Target sequence, a ferredoxin from Pseudomonadota: MIEVTFVTNDGKTVQAPENSNLLRVSLREQGGIPFKCGGGICGTCRCRIEEGQEHTDPVKKKEKNHLSEEDIEQGYRLACQTFLLGNVKVAWG

Starting binder sequence, a nanobody: QLQLVESGGGLVQAGGSMRLSCAASRNIRRLEVGWHRQAPGKQRELVAKIYHERPDYADSVKGRFTISRDNTKNTVYLQMNSLKVEDTAVYYCAAYNYLLNKAYWGQGTQVTVSS

Here is the predicted structure of the unmutated complex.
């Protein structure tokens, strides 16, 4: 089990299986990450990995349609495209 | 592109101190940042790194070197005390973005420790 902290939702902390999708964890646990499509095409599930960037899968090509290299340097990803291999803290907005 | 520029190197006597600076062109708060060095004829080696406020040091420099960063100035520092001749090397500032699996390197600054 891994730990997910939703910083923007008052630090709400939940447990999830390894290799869980970040957006799906947020939906299941009422984490609060905004979303619209869930498929990576709209960019609405934009979030920032505050800690644990090394615990996520690599950024995908479709995410770069919505995120610049500067955004990714600052920790931004699309939650719907992000899979969790270890503990993370995420924020948005 | 994120750019890293080292400064502060030069000649120093053994037992002396020196502080290296690395200026970043963008915010490095969420990156792993650090210093590597390469002596002539040797492989580049990690000296110190800092990620999420946790520093980590090579055994050869523990207690003598201190890494720090000032995120408001986008700058990383290496304070080097009790310098030895074997610390002579080119020192490189480095940053690593785990989301891109991409490393960024400075061009290096020479540190020469004379006996």
């Amino acid at each position: 089990m891994i730990e997910v902290t939703f910083v923007t939702n008052d630090g709400k902390t939940v447990q999830a299986p390894e290799n869980s999708n970040l957006l799906r964890v947020s939906l299941r646990e009422q984490g609060g990450i905004p979303f619209k499509c869930g498929g990576g095409i709209c960019g609405t599930c934009r979030c920032r990995i505050e800690e644990g960037q090394e615990h996520t899968d690599p950024v995908k090509k479709k995410e770069k349609n919505h995120l610049s290299e500067e955004d990714i340097e600052q920790g931004y990803r699309l939650a719907c495209q992000t899979f969790l291999l270890g503990n993370v803290k995420v924020a948005w907005g | 592109q994120l750019q890293l520029v080292e400064s502060g190197g030069g000649l120093v006597q053994a037992g002396g101190s020196m502080r290296l600076s690395c200026a970043a062109s963008r915010n490095i708060r969420r990156l792993e940042v650090g210093w590597h060095r390469q002596a002539p004829g040797k492989q580049r080696e990690l000296v110190a790194k800092i990620y999420h406020e946790r520093p980590d040091y090579a055994d050869s420099v523990k207690g003598r070197f201190t890494i720090s960063r000032d995120n408001t100035k986008n700058t990383v520092y290496l304070q080097m005390n009790s310098l030895k001749v074997e610390d002579t090397a080119v020192y490189y500032c480095a940053a690593y973005n785990y989301l891109l699996n991409k490393a960024y390197w400075g061009q290096g600054t020479q540190v020469t420790v004379s006996s």

The site is largely acidic. A target helix presents Glu69, Glu70, Ile72, Glu73 and Gln74, beside strands carrying Arg48, Glu50 and Arg77 and a loop region that includes Gln53, Glu54 and Val59. Numbering runs sequentially along each chain and follows no antibody scheme.

All structures and binding effects here are predicted, not measured. Each round edits the best binder so far, called the reference.

## Round 1: positions 26, 30 and 97

The binder takes threonine in place of Arg26, lysine in place of Arg30 and glutamine in place of Asn97. Arg26 forms salt bridges with target Glu70 and Glu73, Arg30 pairs with target Glu50, and Asn97 only grazes the site. This variant is predicted to engage the target less strongly than the reference does. It has no reliable pose, and the effects of the edits cannot be separated.

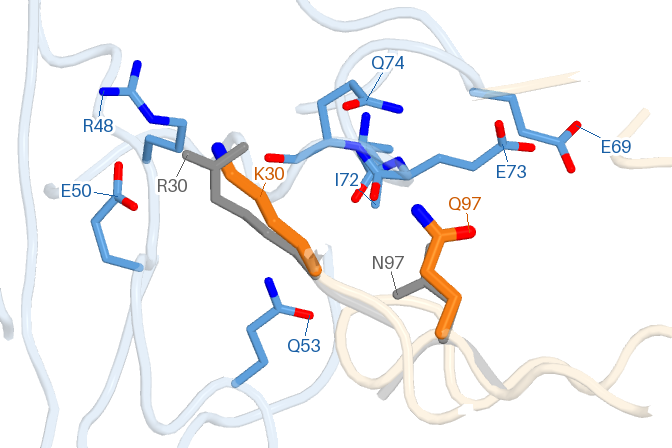
Lysine in place of Arg30 and glutamine in place of Asn97, laid onto the reference pose near target Glu50 and Glu73, with old side chains gray, new ones orange and target residues blue. Each close-up shows one of several predicted models, with close polar atoms joined by dashes; the discussion ignores those that don't recur across predictions.

## Round 2: position 30

The edit is glutamate in place of Arg30, in CDR1. Besides pairing with target Glu50, the arginine hydrogen-bonds to the target's Gln74 backbone and lies against its like-charged Arg48. The edit renders the binder less potent in predicted binding. The pose is uncertain, but repulsion from target Glu50 is a plausible cause.

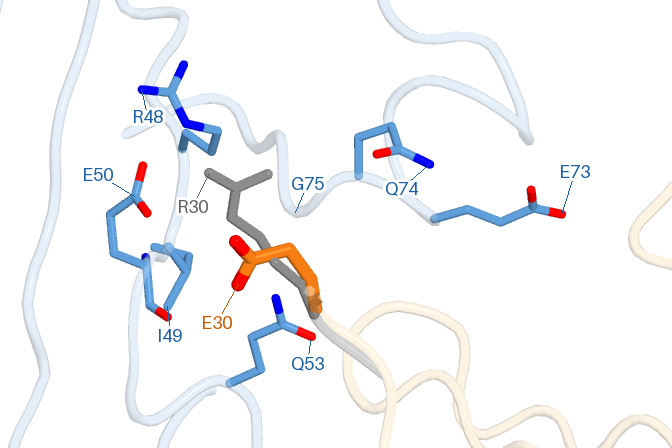
Glutamate in place of Arg30, laid onto the reference pose near target Arg48 and Glu50.

## Round 3: position 52

CDR2 takes tyrosine in place of His52, which rests against target Glu51. Predicted binding after the edit is weaker. No dependable pose emerges; the larger ring may be hard to accommodate.

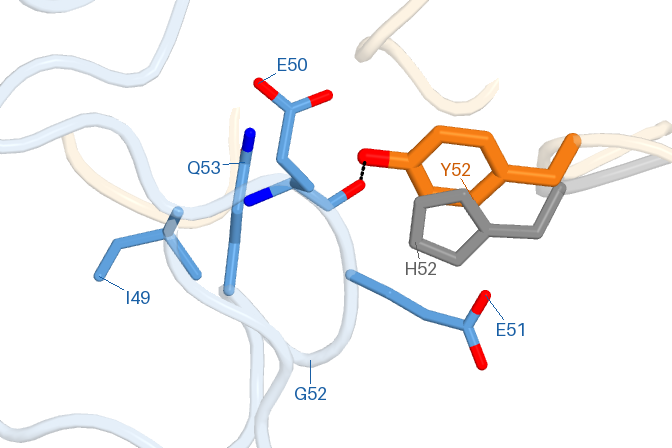
Tyrosine in place of His52, near target Glu50 and Glu51.

## Round 4: position 30

The edit is tyrosine in place of Arg30, which contacts target Arg48, Glu50 and Gln74. The variant is predicted to engage the target more strongly, and becomes the reference. Tyr30 lies against target Arg48 and Glu50. A neutral ring probably suits this mixed pair, since either charge would repel one partner.

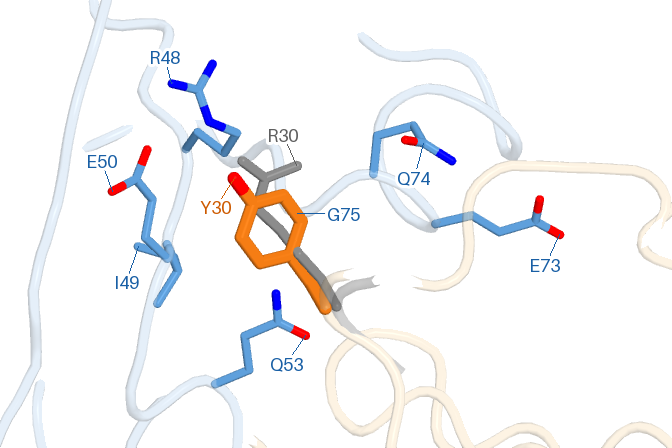
Tyrosine in place of Arg30, near target Arg48, Glu50 and Gln74.

## Round 5: position 99

CDR3 takes isoleucine in place of Leu99, which nestles among target Gln53, Ile72, Gly75 and Arg77. This renders the binder far less potent in modelled binding. No pose is trustworthy, but the two side chains are equal in size, suggesting that branching next to the backbone fits poorly.

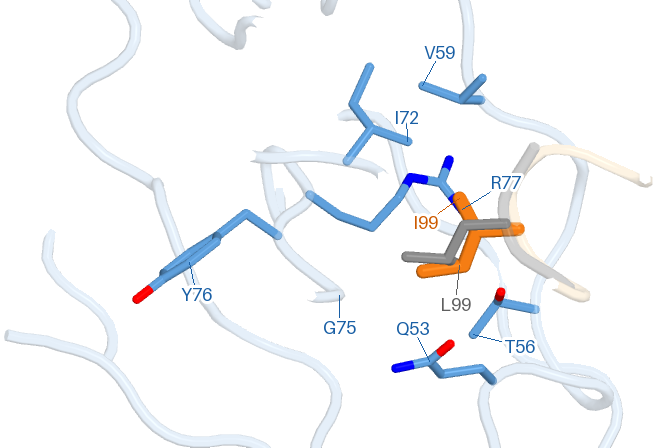
Isoleucine in place of Leu99, near target Gln53, Ile72 and Arg77.

## Round 6: position 98

The edit is threonine in place of Tyr98, a CDR3 residue lying on target Gln53 and Glu54. Computed binding afterward is much weaker. The new contacts are unresolved; threonine is probably too short to cover the same surface.

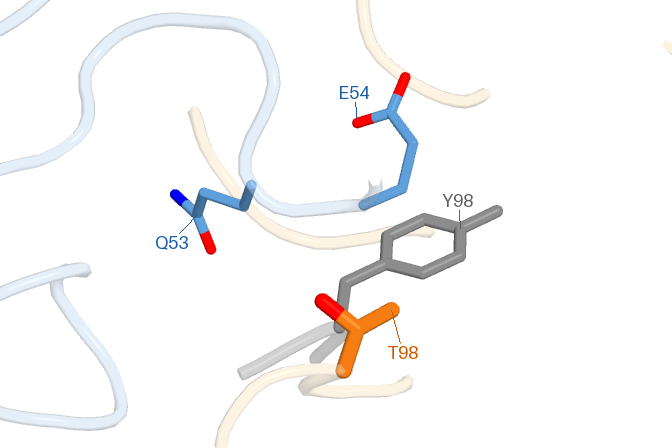
Threonine in place of Tyr98, near target Gln53 and Glu54.

## Round 7: position 31

CDR1 takes phenylalanine in place of Leu31, which only brushes target Glu73. The variant is predicted to engage the target far more strongly, and the edit is carried forward. Phe31 presses against that glutamate, so the broader ring likely fills space that leucine leaves open.

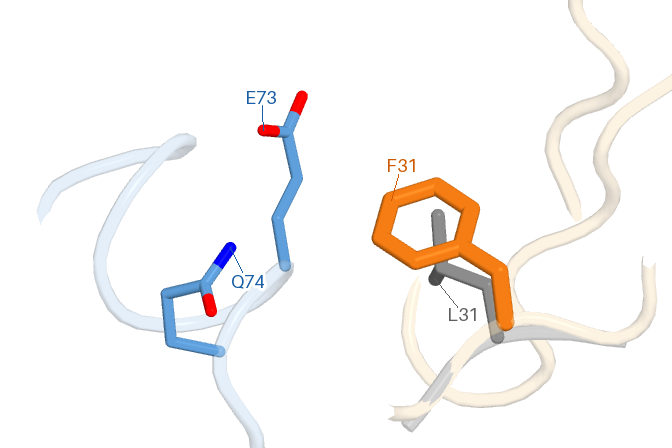
Phenylalanine in place of Leu31, near target Glu73 and Gln74.

## Round 8: position 26

The edit is glycine in place of Arg26, a CDR1 residue that rests on target Glu70 and pairs with target Glu73. It renders the binder much less potent in predicted binding. No firm pose results, but losing a positive charge beside the acidic helix is a likely cost.

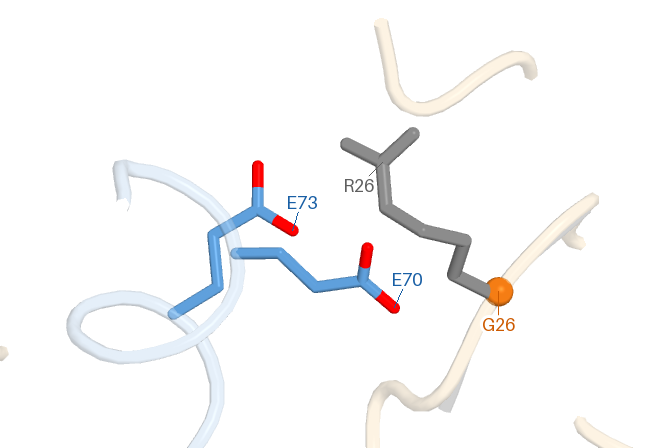
Glycine in place of Arg26, laid onto the reference pose near target Glu70 and Glu73.

## Round 9: position 99

The binder takes asparagine in place of Leu99, in the pocket formed by target Gln53, Ile72, Gly75 and Arg77. Expected binding after the edit is far weaker. The pose is unsettled; a polar amide presumably cannot replace leucine's nonpolar packing.

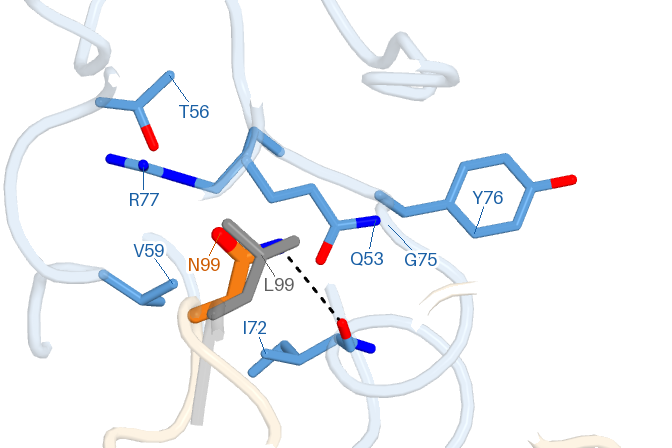
Asparagine in place of Leu99, near target Gln53, Ile72 and Arg77.

## Round 10: position 52

The edit is asparagine in place of His52, the neighbor of target Glu51. The variant is predicted to engage the target about as strongly as the reference, which stays. Asn52 only skims target Glu50, Glu51 and Gly52, suggesting that the histidine's contact contributes little.

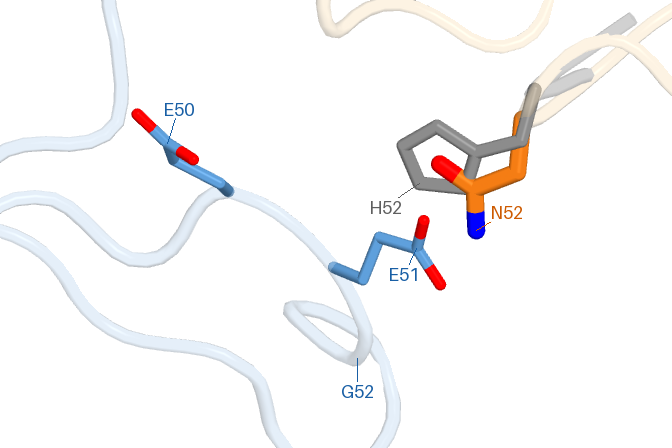
Asparagine in place of His52, near target Glu50, Glu51 and Gly52.

## Round 11: positions 52, 99 and 103

The edits are phenylalanine in place of His52, asparagine in place of Leu99 and glutamate in place of Ala103. His52 touches target Glu51, Leu99 fills its pocket, and Ala103 has no lasting contact. Together they render the binder far less potent in computed binding, with no reliable pose. Asn99 could suffice to explain this, given round 9.

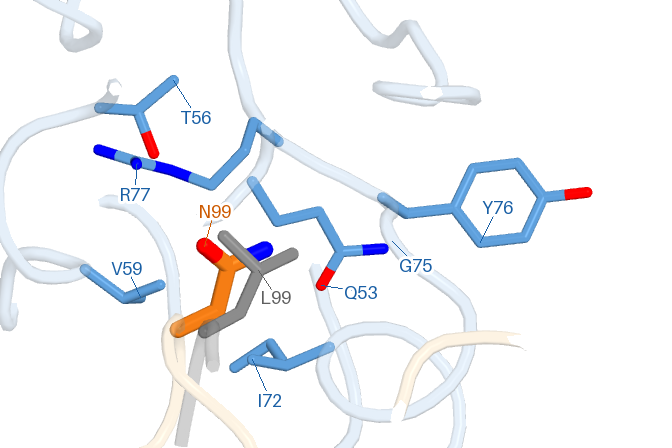
Asparagine in place of Leu99, near target Ile72, Gly75 and Arg77.

## Round 12: positions 30, 31 and 97

The binder takes asparagine in place of Tyr30, methionine in place of Phe31 and serine in place of Asn97. Tyr30 covers target Arg48, Glu50 and Gln74, while Phe31 leans on target Glu73 and Asn97 hydrogen-bonds to its backbone. Predicted binding after these edits is much weaker.

Asn30 bonds to the backbone of target Gln74 and Met31 still meets target Glu73, but Ser97 loses the hydrogen bond. Binder Arg29 now pairs with target Glu50, close to like-charged Arg48, and binder Asn27 stops packing against target Gln74. Losing both rings may matter, though no edit is isolated.

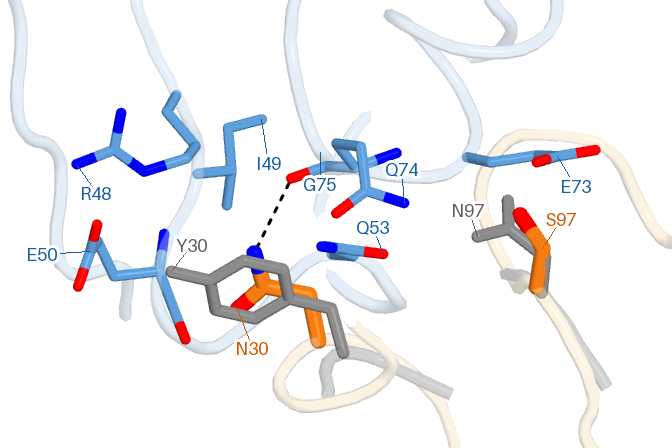
Asparagine in place of Tyr30 and serine in place of Asn97, near target Arg48, Glu50 and Glu73.

## Round 13: position 100

CDR3 takes lysine in place of Leu100, which lies across target Glu69, Ile72 and Glu73. The variant is predicted to engage the target far less strongly than the reference. Its placement is uncertain. Despite the nearby acids, this spot probably favors nonpolar contact with target Ile72.

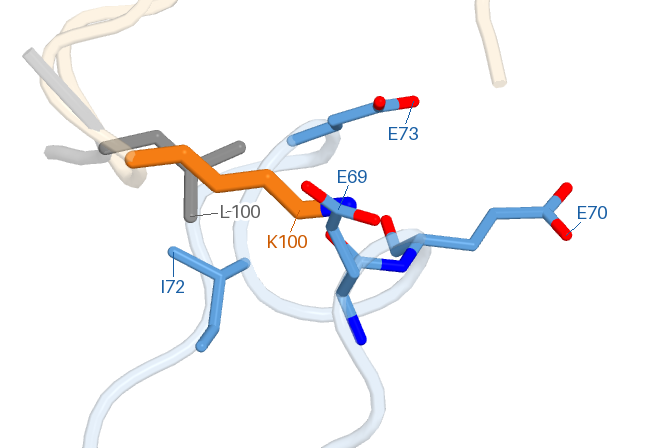
Lysine in place of Leu100, laid onto the reference pose near target Glu69, Ile72 and Glu73.

## Round 14: position 51

CDR2 takes lysine in place of Tyr51, which both rests on and hydrogen-bonds to target Glu54. The edit renders the binder less potent in modelled binding. Lys51 forms a salt bridge with the same glutamate, which apparently does not repay the loss of the ring and its hydroxyl.

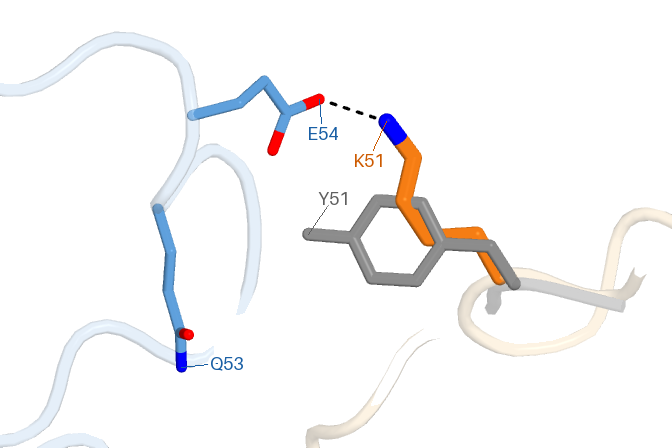
Lysine in place of Tyr51, near target Gln53 and Glu54.

## Round 15: position 97

The edit is proline in place of Asn97, the CDR3 residue bonded to the backbone of target Glu73. Computed binding afterward is far weaker. Pro97 touches that glutamate but cannot donate a hydrogen bond. Contacts shift elsewhere too: binder Arg54 pairs with target Glu54, and binder His52 leaves target Glu51. The lost bond or an altered loop shape may be responsible.

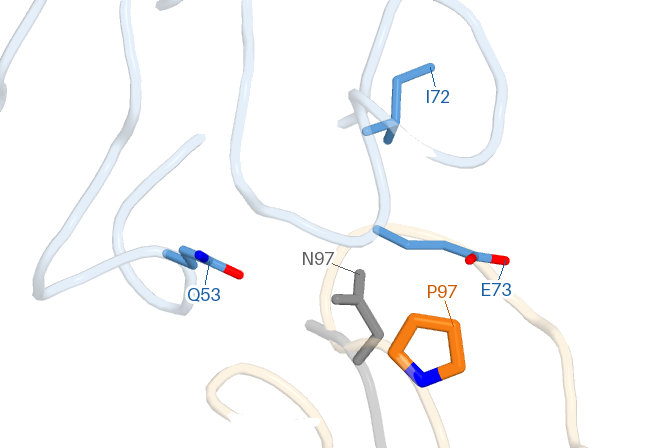
Proline in place of Asn97, near target Gln53, Ile72 and Glu73.

## Round 16: positions 52, 55 and 101

The edits are glycine in place of His52, threonine in place of Pro55 and arginine in place of Asn101. Of the old residues, only His52 has a steady contact, with target Glu51. The variant is predicted to engage the target more strongly, and all three edits enter the reference.

Arg101, in CDR3, hydrogen-bonds to the backbone of target Thr56 and lies on target Pro58. Binder Gly52 and Thr55 make no lasting contact, and Asn97 loses its hydrogen bond. The arginine's reach may explain the gain, but the CDR2 edits could also contribute.

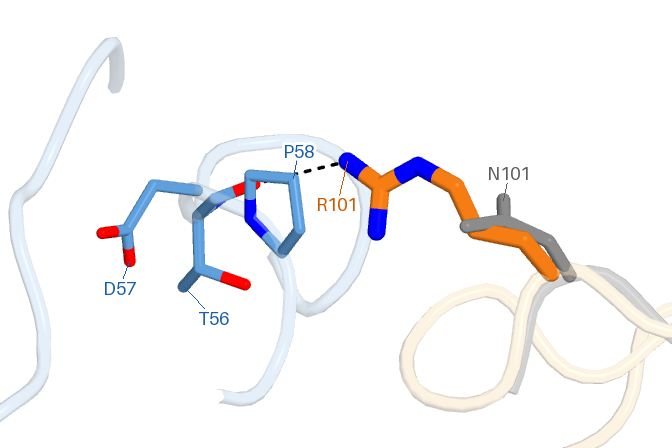
Arginine in place of Asn101, near target Thr56, Asp57 and Pro58.

## Round 17: positions 98, 100 and 101

CDR3 takes phenylalanine in place of Tyr98, phenylalanine in place of Leu100 and serine in place of Arg101. The old residues touch, respectively, the target's Gln53 and Glu54, its helix, and its Thr56 and Pro58. The edits render the binder far less potent in predicted binding. Without a dependable pose, the contacts cannot say which is at fault.

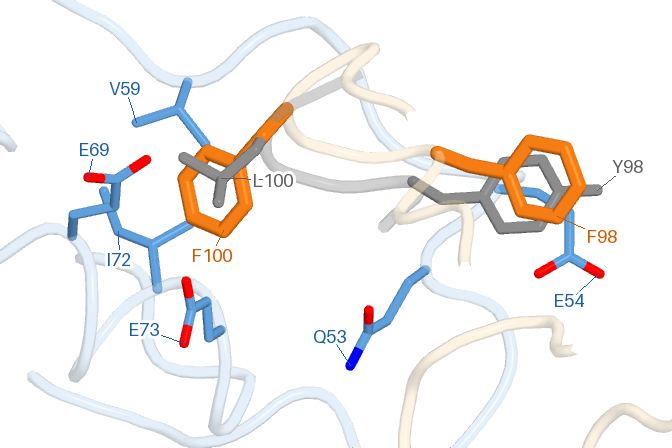
Phenylalanine in place of both Tyr98 and Leu100, laid onto the reference pose near target Gln53, Glu54 and Ile72.

## Round 18: position 99

The edit is tryptophan in place of Leu99, amid target Gln53, Ile72, Gly75 and Arg77. Predicted binding after it is much weaker. Trp99 keeps those neighbors, reaches target Ile49 and Val59, and hydrogen-bonds to the target's Thr56 and Gln53 backbone. However, CDR1 loses packing against target Arg48, Glu70 and Gln74, so the bulky ring may shift the binder out of its seat.

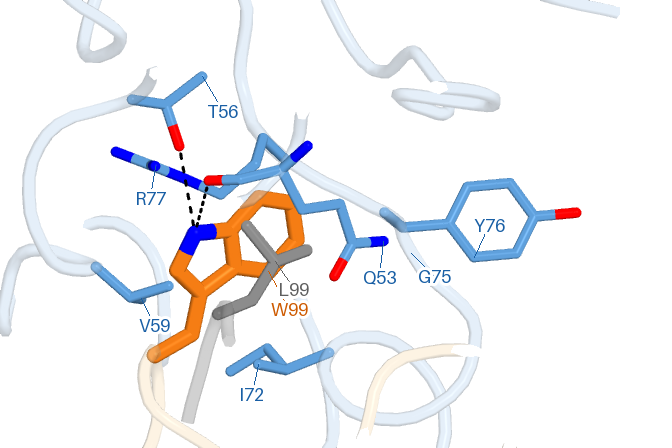
Tryptophan in place of Leu99, near target Gln53, Thr56 and Val59.

## The final reference

The best design is the round 16 variant, predicted to bind far more strongly than the start, with a confidently modelled interface. It carries Tyr30, Phe31, Gly52, Thr55 and Arg101.

Final sequence: QLQLVESGGGLVQAGGSMRLSCAASRNIRYFEVGWHRQAPGKQRELVAKIYGERTDYADSVKGRFTISRDNTKNTVYLQMNSLKVEDTAVYYCAAYNYLLRKAYWGQGTQVTVSS

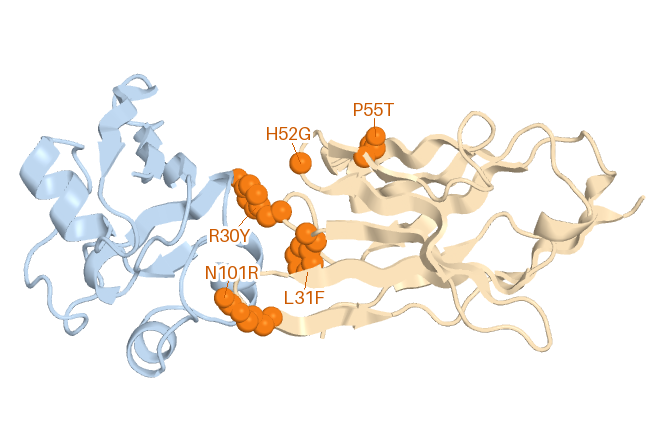
The whole final complex, with the target pale blue, the binder pale orange and side chains that differ from the start as orange spheres.

The predictions favor a binder with leucines at 99 and 100 around target Ile72, flanked by aromatic rings: Tyr30 over target Arg48 and Glu50, Phe31 on target Glu73, and Tyr51 and Tyr98 at target Glu54. They also favor Arg26 beside the acidic helix, where binder Asn27, Lys102 and Tyr104 add polar contacts that no edit tests. Arg101 looks useful, though its contribution is not isolated, and position 52 appears to need no large side chain.

They disfavor changing the shape, size or polarity of Leu99, placing a charge at 30, shortening 26 or 98, and putting tyrosine at 52 or proline at 97. Acidic as this target is, predicted binding falls when lysine replaces a well-packed residue at 51 or 100.